A minibinder for a mycobacterial endonuclease-like protein

Let's begin with the surface that the binder covers. Our target, a restriction endonuclease type II-like domain-containing protein from Mycobacterium, presents a helical patch rich in leucine, isoleucine and valine, bordered by loops and charged side chains.

Here is the target: MQAVIAEHTGARGLVRLRAVLPLIDGGAESPQETWTRLVLIDAGLPKPQTQIRVFDDYGDFVARIDLGYEQLRVGVEYDGPQHWTDPAQRARDIERSTALLDLGWTIIRVTSELLWYRRGTFVGRVDAAMRAAGWRP

And here is our starting binder, a helical protein of 89 residues: MSEEEEERIQRLVEDAMIGGPEGENPVEEVKDLSPEEKRVFRYKAALAAIGLVKELIEEAEEEGNEDRAEELKRLLEWLEKQAEKFASQ

Here is the predicted structure of the unmutated complex.
Amino acid sequence: MQAVIAEHTGARGLVRLRAVLPLIDGGAESPQETWTRLVLIDAGLPKPQTQIRVFDDYGDFVARIDLGYEQLRVGVEYDGPQHWTDPAQRARDIERSTALLDLGWTIIRVTSELLWYRRGTFVGRVDAAMRAAGWRP
Amino acid sequence: MSEEEEERIQRLVEDAMIGGPEGENPVEEVKDLSPEEKRVFRYKAALAAIGLVKELIEEAEEEGNEDRAEELKRLLEWLEKQAEKFASQ
Repeated sequence: MQAVIAEHTGARGLVRLRAVLPLIDGGAESPQETWTRLVLIDAGLPKPQTQIRVFDDYGDFVARIDLGYEQLRVGVEYDGPQHWTDPAQRARDIERSTALLDLGWTIIRVTSELLWYRRGTFVGRVDAAMRAAGWRP
Repeated sequence: MSEEEEERIQRLVEDAMIGGPEGENPVEEVKDLSPEEKRVFRYKAALAAIGLVKELIEEAEEEGNEDRAEELKRLLEWLEKQAEKFASQ
């Protein structure tokens, strides 16, 4: 006996929700974080941790990561499709990413398009990063 | 809002709940709705999504998938807030 995800109504349910959830969102609170966790769990990956705080070797705060796996140093961060930043904000983002990379983190950036319409690509990137960091299913 | 307009919105919600199997969705039609029509669409869509999510929660619990059930319950809470938000002005 075995659970075959592809044969369950539940797998089709996530496809139907994918189509409608973005059309419902008209406010400040977004289901994007919950949806991301569902997508990863549904793919068989561990439930991600949230709001991970990263400190450098001197104990100074470096960054807060939206979702990820702290022990593996794999993170997931949202990047909105209409997200526009001035040059100063981009420079800070680059500095933050560089600091995280220097500390051994792999950060997978996810856009609304990737999350809602190309979730297999998103999952593949997270899975690959976790396996490269030593994770085994 | 006229009865004809409400029926159009209901059909659009039904299309959104069906047309997602491989990426079709009525983004362009929804984008063209008036503010009042969008509110009614979001309300009806939230109610439809609530029904689906409740079914998915039952399935996850029957399978013993606690993490999936927990996240679906978080999604249900968000949807219930949306339905309440869009039920009135």

Every structure and outcome we discuss is a model's prediction, with nothing measured at the bench.

At the outset, the binder's third helix lies over target Leu17, Leu23 and Ile24, while its fourth reaches from target Lys47 across Leu38 and Leu21 to the loop around Glu29. Each trial makes several swaps in the parent sequence, meaning the best binder so far. Residues belong to the binder unless I assign them to the target.

Under the first swaps, arginine 74 to threonine and phenylalanine 86 to serine, predicted binding is essentially unaffected. Both sit in the fourth helix. Thr74 removes a positive charge beside target Arg37 and rests against target Thr34, while Ser86 gives up a faint touch on target Ile24. Either these changes matter little or they cancel, and we keep the parent sequence.

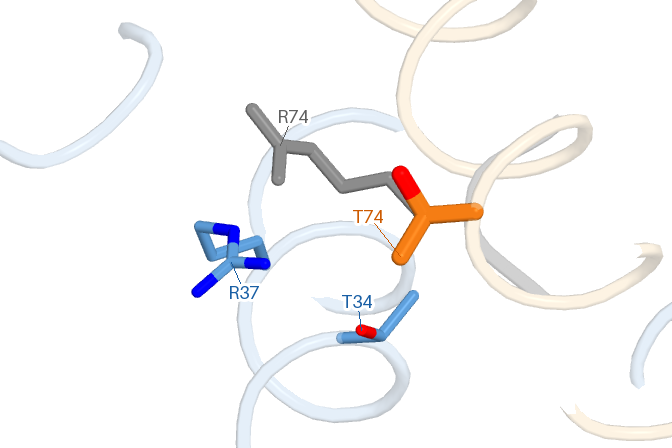
Arginine 74 to threonine is shown near target Thr34 and Arg37, with the old side chain gray, the new one orange and target residues blue. Only one of the repeated predictions is pictured each time, with dashes for its possible hydrogen bonds; the text follows the consensus of the predictions, so the two can differ.

Predicted affinity following arginine 68 to lysine and lysine 81 to arginine, both in the fourth helix, turns out higher. Lys68 keeps the salt bridge to target Asp42 but loses a hydrogen bond to the backbone of target Gly10. Where Lys81 only grazed target Glu29, the longer arginine forms a salt bridge, a plausible source of the gain. Both swaps carry forward.

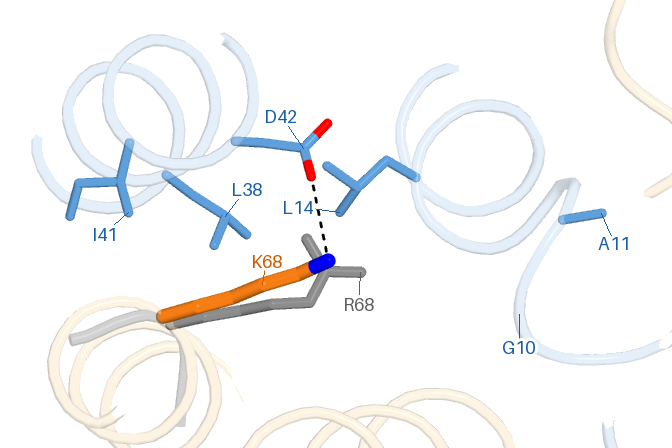
Arginine 68 to lysine is shown with target Gly10, Leu38 and Asp42.

Given lysine 85 to arginine and phenylalanine 86 to tyrosine, the variant is expected to surpass the parent sequence in binding. At this end of the fourth helix, Lys85 had no stable partner, whereas Arg85 brushes target Ala28 and Glu29. Tyrosine adds a hydroxyl, and a passing contact with target Gly26 becomes a hydrogen bond to its backbone. Together they may secure this loop, and we keep both.

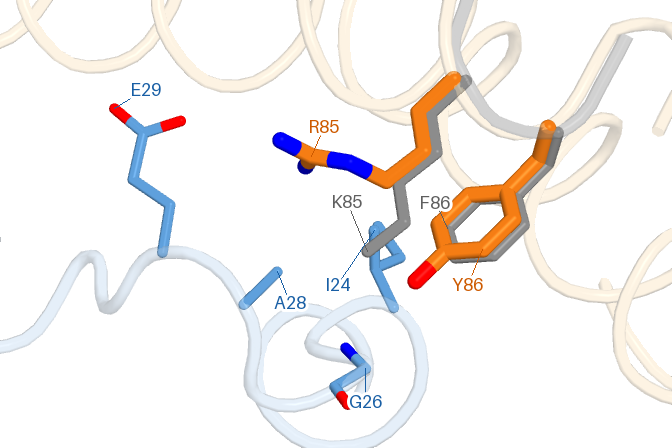
Phenylalanine 86 to tyrosine and lysine 85 to arginine appear beside target Gly26, Ala28 and Glu29.

The model suggests that glycine 19 to aspartate, glutamate 71 to leucine and leucine 75 to isoleucine leave affinity lower than before. In a loop, Asp19 gains a salt bridge to target Arg18, and in the fourth helix Ile75 adds contact with target Thr34. But Leu71 cannot pair with target Arg37 as glutamate did, and Glu70 loses its bridge to target Lys47. These losses may outweigh the gains, and the swaps are dropped.

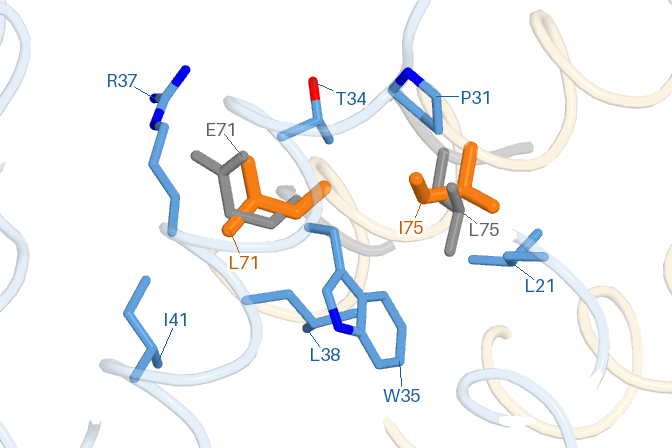
Glutamate 71 to leucine and leucine 75 to isoleucine are drawn with target Leu21, Thr34, Arg37 and Leu38.

The computed affinity conferred by glutamate 70 to tyrosine and leucine 79 to phenylalanine trails that of the parent sequence, which we retain. Tyr70 forfeits the salt bridge to target Lys47 and finds no replacement. Phe79 spreads from target Leu21 onto Leu17 and Ile24, but Val30 and Arg42 lose their packing, so the ring may be crowding the interface.

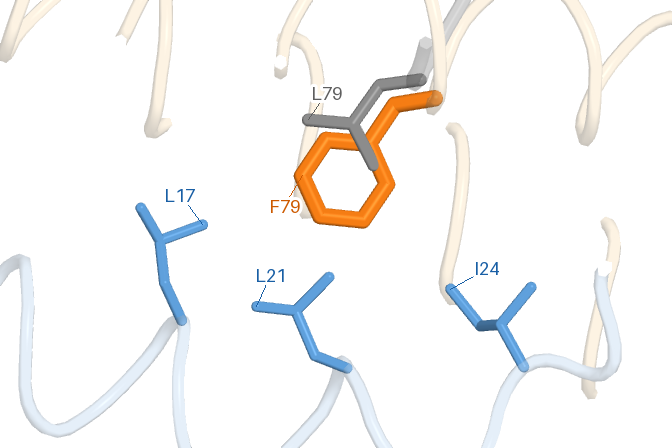
Leucine 79 to phenylalanine is shown among target Leu17, Leu21 and Ile24.

Introduced together, isoleucine 18 to arginine, arginine 74 to lysine and arginine 81 to methionine are a major setback for predicted binding. Arg18, in the first helix, loses isoleucine's faint contacts, and Lys74 still puts a positive charge near target Arg37. Uncharged Met81 gives up the bridge to target Glu29, and Tyr86 loses its hydrogen bond, suggesting a looser hold on that loop. None is kept.

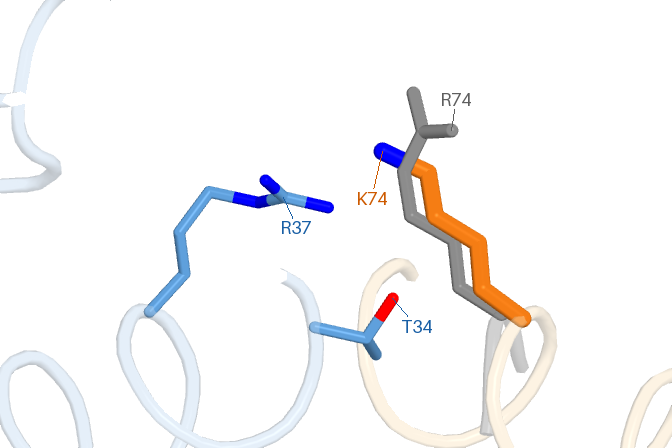
Arginine 74 to lysine appears beside target Thr34 and Arg37.

Under alanine 46 to phenylalanine and arginine 85 to phenylalanine, modelled binding is far worse. From the third helix, Phe46 presses on target Ile24, which alanine scarcely reached, but Trp78 and Gln82 lose contact with that same residue. The ring may be displacing them. Phe85, meanwhile, loses touch with the target loop. We discard both.

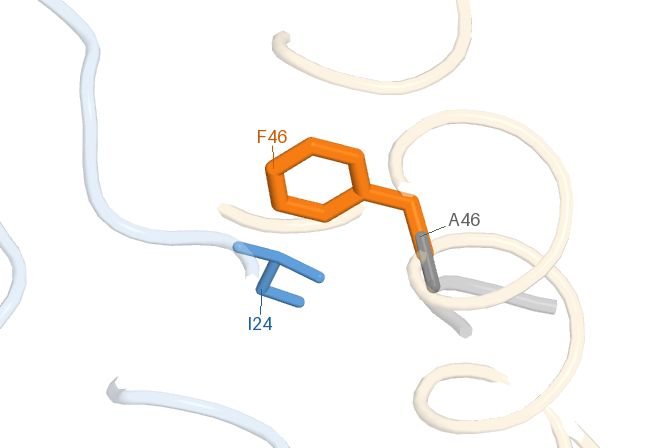
Alanine 46 to phenylalanine is drawn with target Ile24.

Computed affinity following glutamate 22 to proline and arginine 85 to lysine turns out lower. Pro22, in a loop, settles against target Tyr117, which glutamate only skimmed, while Lys85 loses arginine's light touch on target Glu29. The contacts don't clearly explain the decline. The parent sequence stands.

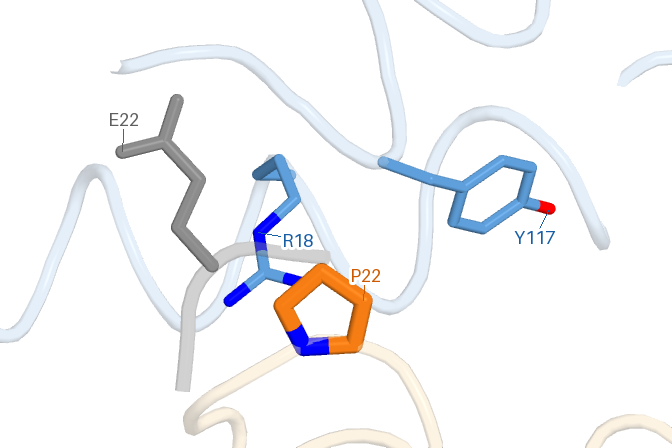
Glutamate 22 to proline is shown near target Arg18 and Tyr117, with the old binder laid onto the new pose.

Given glutamate 71 to asparagine and tryptophan 78 to threonine, the variant is expected to fall far short of the parent sequence in binding. Glu71 paired with target Arg37, while Trp78 covered target Ile24, Asp25, Glu29 and Pro31 and hydrogen-bonded to that glutamate's backbone. With these smaller side chains, the model cannot place the binder reliably. Presumably the fourth helix has lost important anchoring, and neither swap stays.

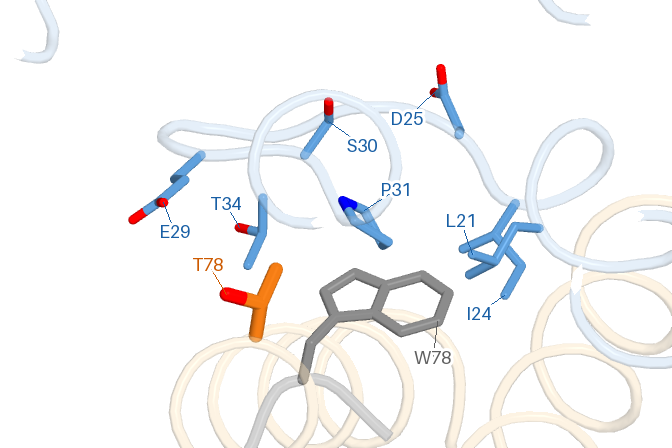
Tryptophan 78 to threonine appears with target Ile24, Asp25, Glu29 and Pro31.

The model suggests that alanine 45 to tyrosine, leucine 56 to asparagine and arginine 81 to glutamate leave affinity much lower than before. In the third helix, bulky Tyr45 reaches target Val20 as Met17 loses it, and polar Asn56 largely surrenders leucine's packing against target Gly10, Gly13 and Leu17. Glu81 now shares the charge of target Glu29, and their bridge is gone. Any of these could hurt, and all are dropped.

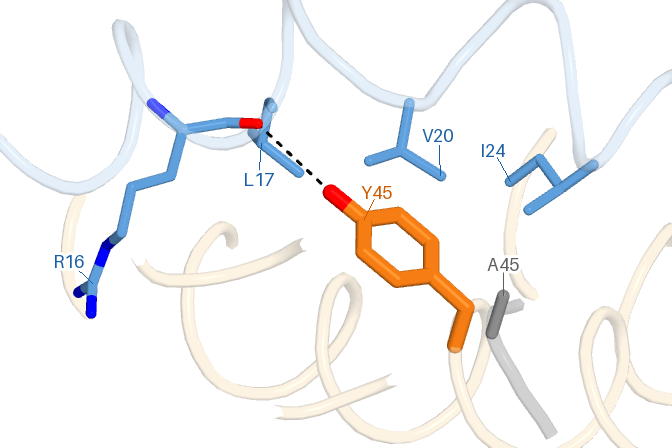
Alanine 45 to tyrosine is shown with target Val20 and Ile24.

The predicted affinity conferred by aspartate 67 to proline and arginine 85 to lysine trails that of the parent sequence, so neither is kept. Early in the fourth helix, Pro67 meets target Ile41 and Lys47 just as aspartate did. Lys85 again loses touch with target Glu29. That recurrence hints that arginine suits position 85 better, although the swap is not tested alone.

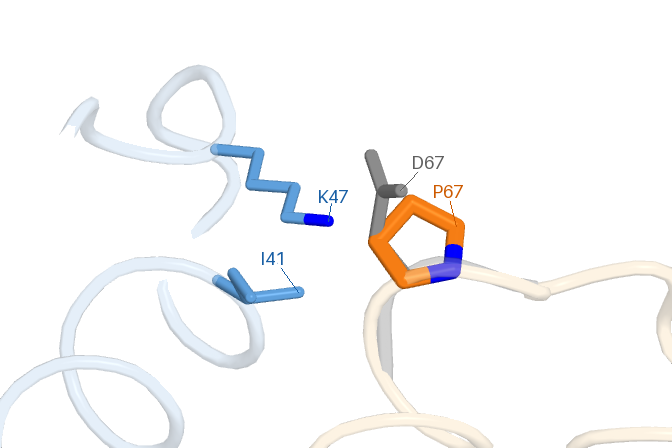
Aspartate 67 to proline is drawn beside target Ile41 and Lys47.

Introduced together, valine 27 to arginine, valine 53 to threonine and leucine 75 to isoleucine are an improvement for predicted binding. In the second helix, Val27 had no lasting contact in the parent sequence, but Arg27 bridges to target Glu113 and lies against target Tyr117. Thr53 eases away from target Leu17, while Ile75 keeps target Leu21 and adds target Thr34. The new charge pair may drive the gain, though we cannot separate the effects. All three carry forward.

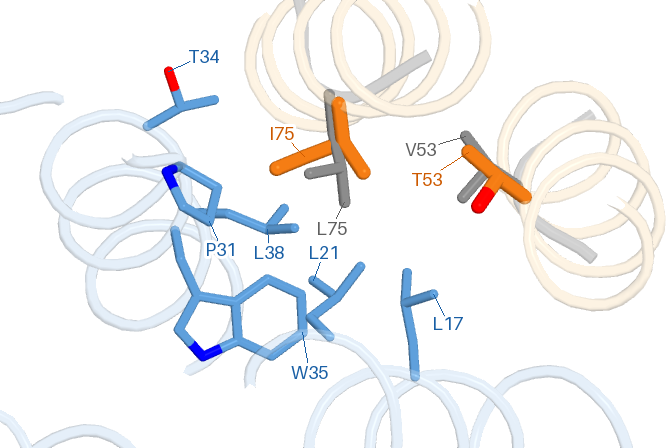
Leucine 75 to isoleucine and valine 53 to threonine appear with target Leu17, Leu21 and Thr34.

Under methionine 17 to leucine and glutamate 71 to alanine, predicted binding is worse. In the first helix, Leu17 still meets target Val20, but the backbone hydrogen bond to target Arg16 disappears. Ala71 retains target Leu38 yet lacks the reach and charge to engage target Arg37, again suggesting that this pairing matters. We keep the parent sequence.

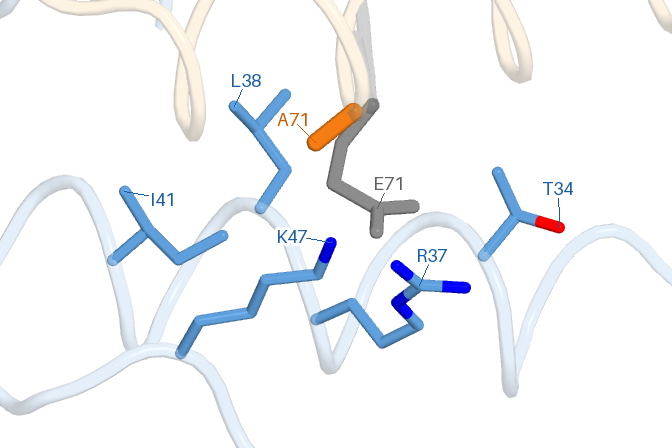
Glutamate 71 to alanine is shown near target Arg37 and Leu38.

Modelled affinity following glutamate 71 to alanine, arginine 74 to glutamate and leucine 79 to valine turns out lower. Glu74 takes over the bridge to target Arg37 that Ala71 loses, and hydrogen-bonds to target Thr34. The shorter Val79 hardly reaches target Leu21. Apparently the relocated bridge cannot make up for the losses, and the set is dropped.

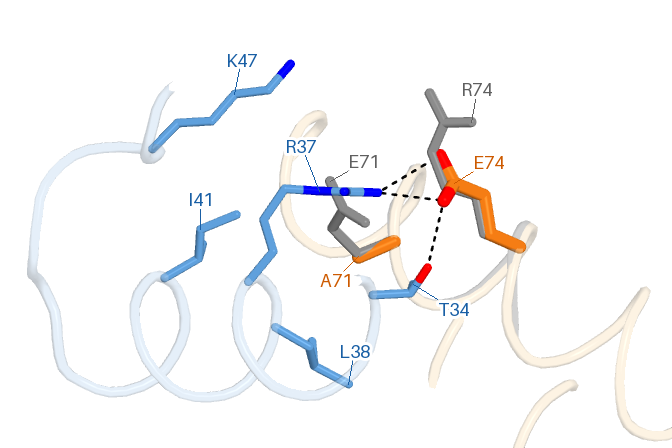
Glutamate 71 to alanine and arginine 74 to glutamate are drawn with target Thr34, Arg37 and Leu38.

Given alanine 45 to glycine and glutamate 71 to tyrosine, the variant is expected to fall short of the parent sequence in binding. Glycine removes the methyl group resting on target Ile24 and may loosen the third helix. Tyr71 lies against target Arg37, Leu38 and Ile41 but, like leucine earlier, forms no salt bridge, and Glu70 again loses its own. Neither swap stays.

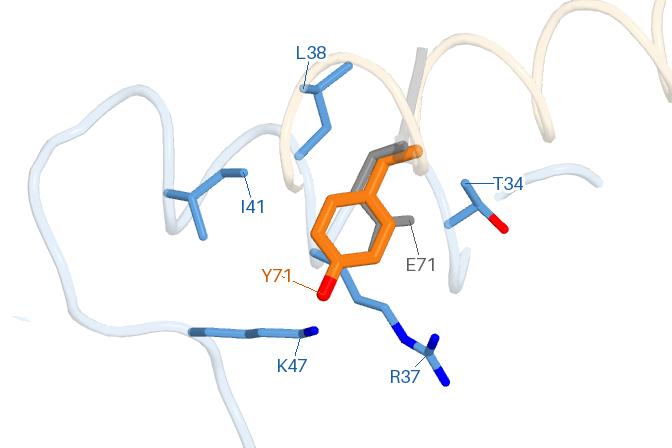
Glutamate 71 to tyrosine appears among target Arg37, Leu38, Ile41 and Lys47.

The model suggests that asparagine 65 to lysine and arginine 74 to glutamate leave affinity about where it was. Lys65, in a loop, loses only a glancing contact with target Ile41. Glu74 turns a like-charge encounter with target Arg37 into a salt bridge and hydrogen-bonds to target Thr34. That looks attractive, but perhaps adds little when Glu71 already pairs with that arginine. The parent sequence is unchanged.

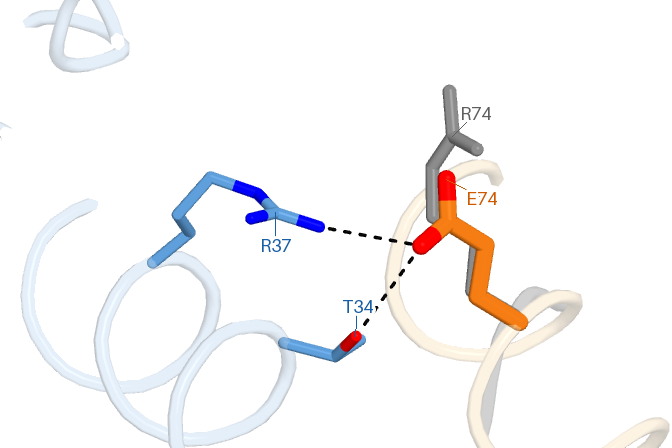
Arginine 74 to glutamate is shown beside target Thr34 and Arg37.

Our best design therefore comes from the twelfth trial. It carries Arg27, Thr53, Lys68, Ile75, Arg81, Arg85 and Tyr86, and is predicted to bind far better than the starting binder, with a confidently modelled interface.

Here is its sequence: MSEEEEERIQRLVEDAMIGGPEGENPREEVKDLSPEEKRVFRYKAALAAIGLTKELIEEAEEEGNEDKAEELKRILEWLERQAERYASQ

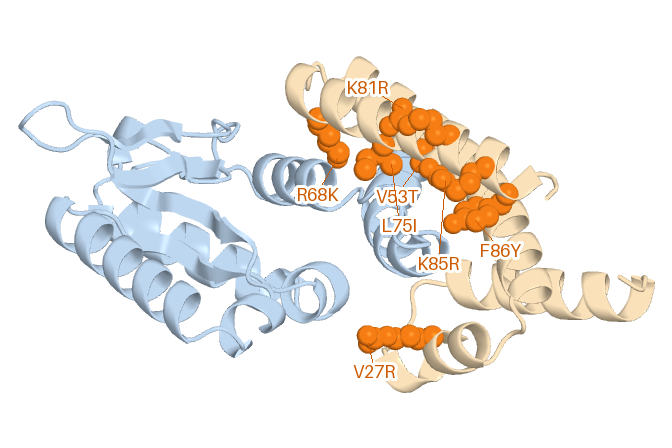
The whole final complex shows the target in pale blue and the binder in pale orange, with side chains that differ from the start as orange spheres.

So what does this target want? Because the swaps come in groups, lessons about single positions are inferences. The predictions favor a closely fitted nonpolar center: tryptophan at 78, leucine at 79 on target Leu21, alanine at 45 on target Ile24, and leucine at 56 over target Gly10 and Gly13. Around it, they favor complementary charges: arginines at 81 and 85, both finally bridging to target Glu29, arginine at 27 for target Glu113, lysine at 68 for target Asp42, and glutamates at 70 and 71 for target Lys47 and Arg37. Position 74 appears tolerant.

The predictions argue against shrinking Trp78, removing the charge at 71, replacing the arginines at 81 and 85, or adding bulk at 46. At 45 and 79, variants with larger and smaller side chains alike fare worse, so fit seems to count for more than extra contact.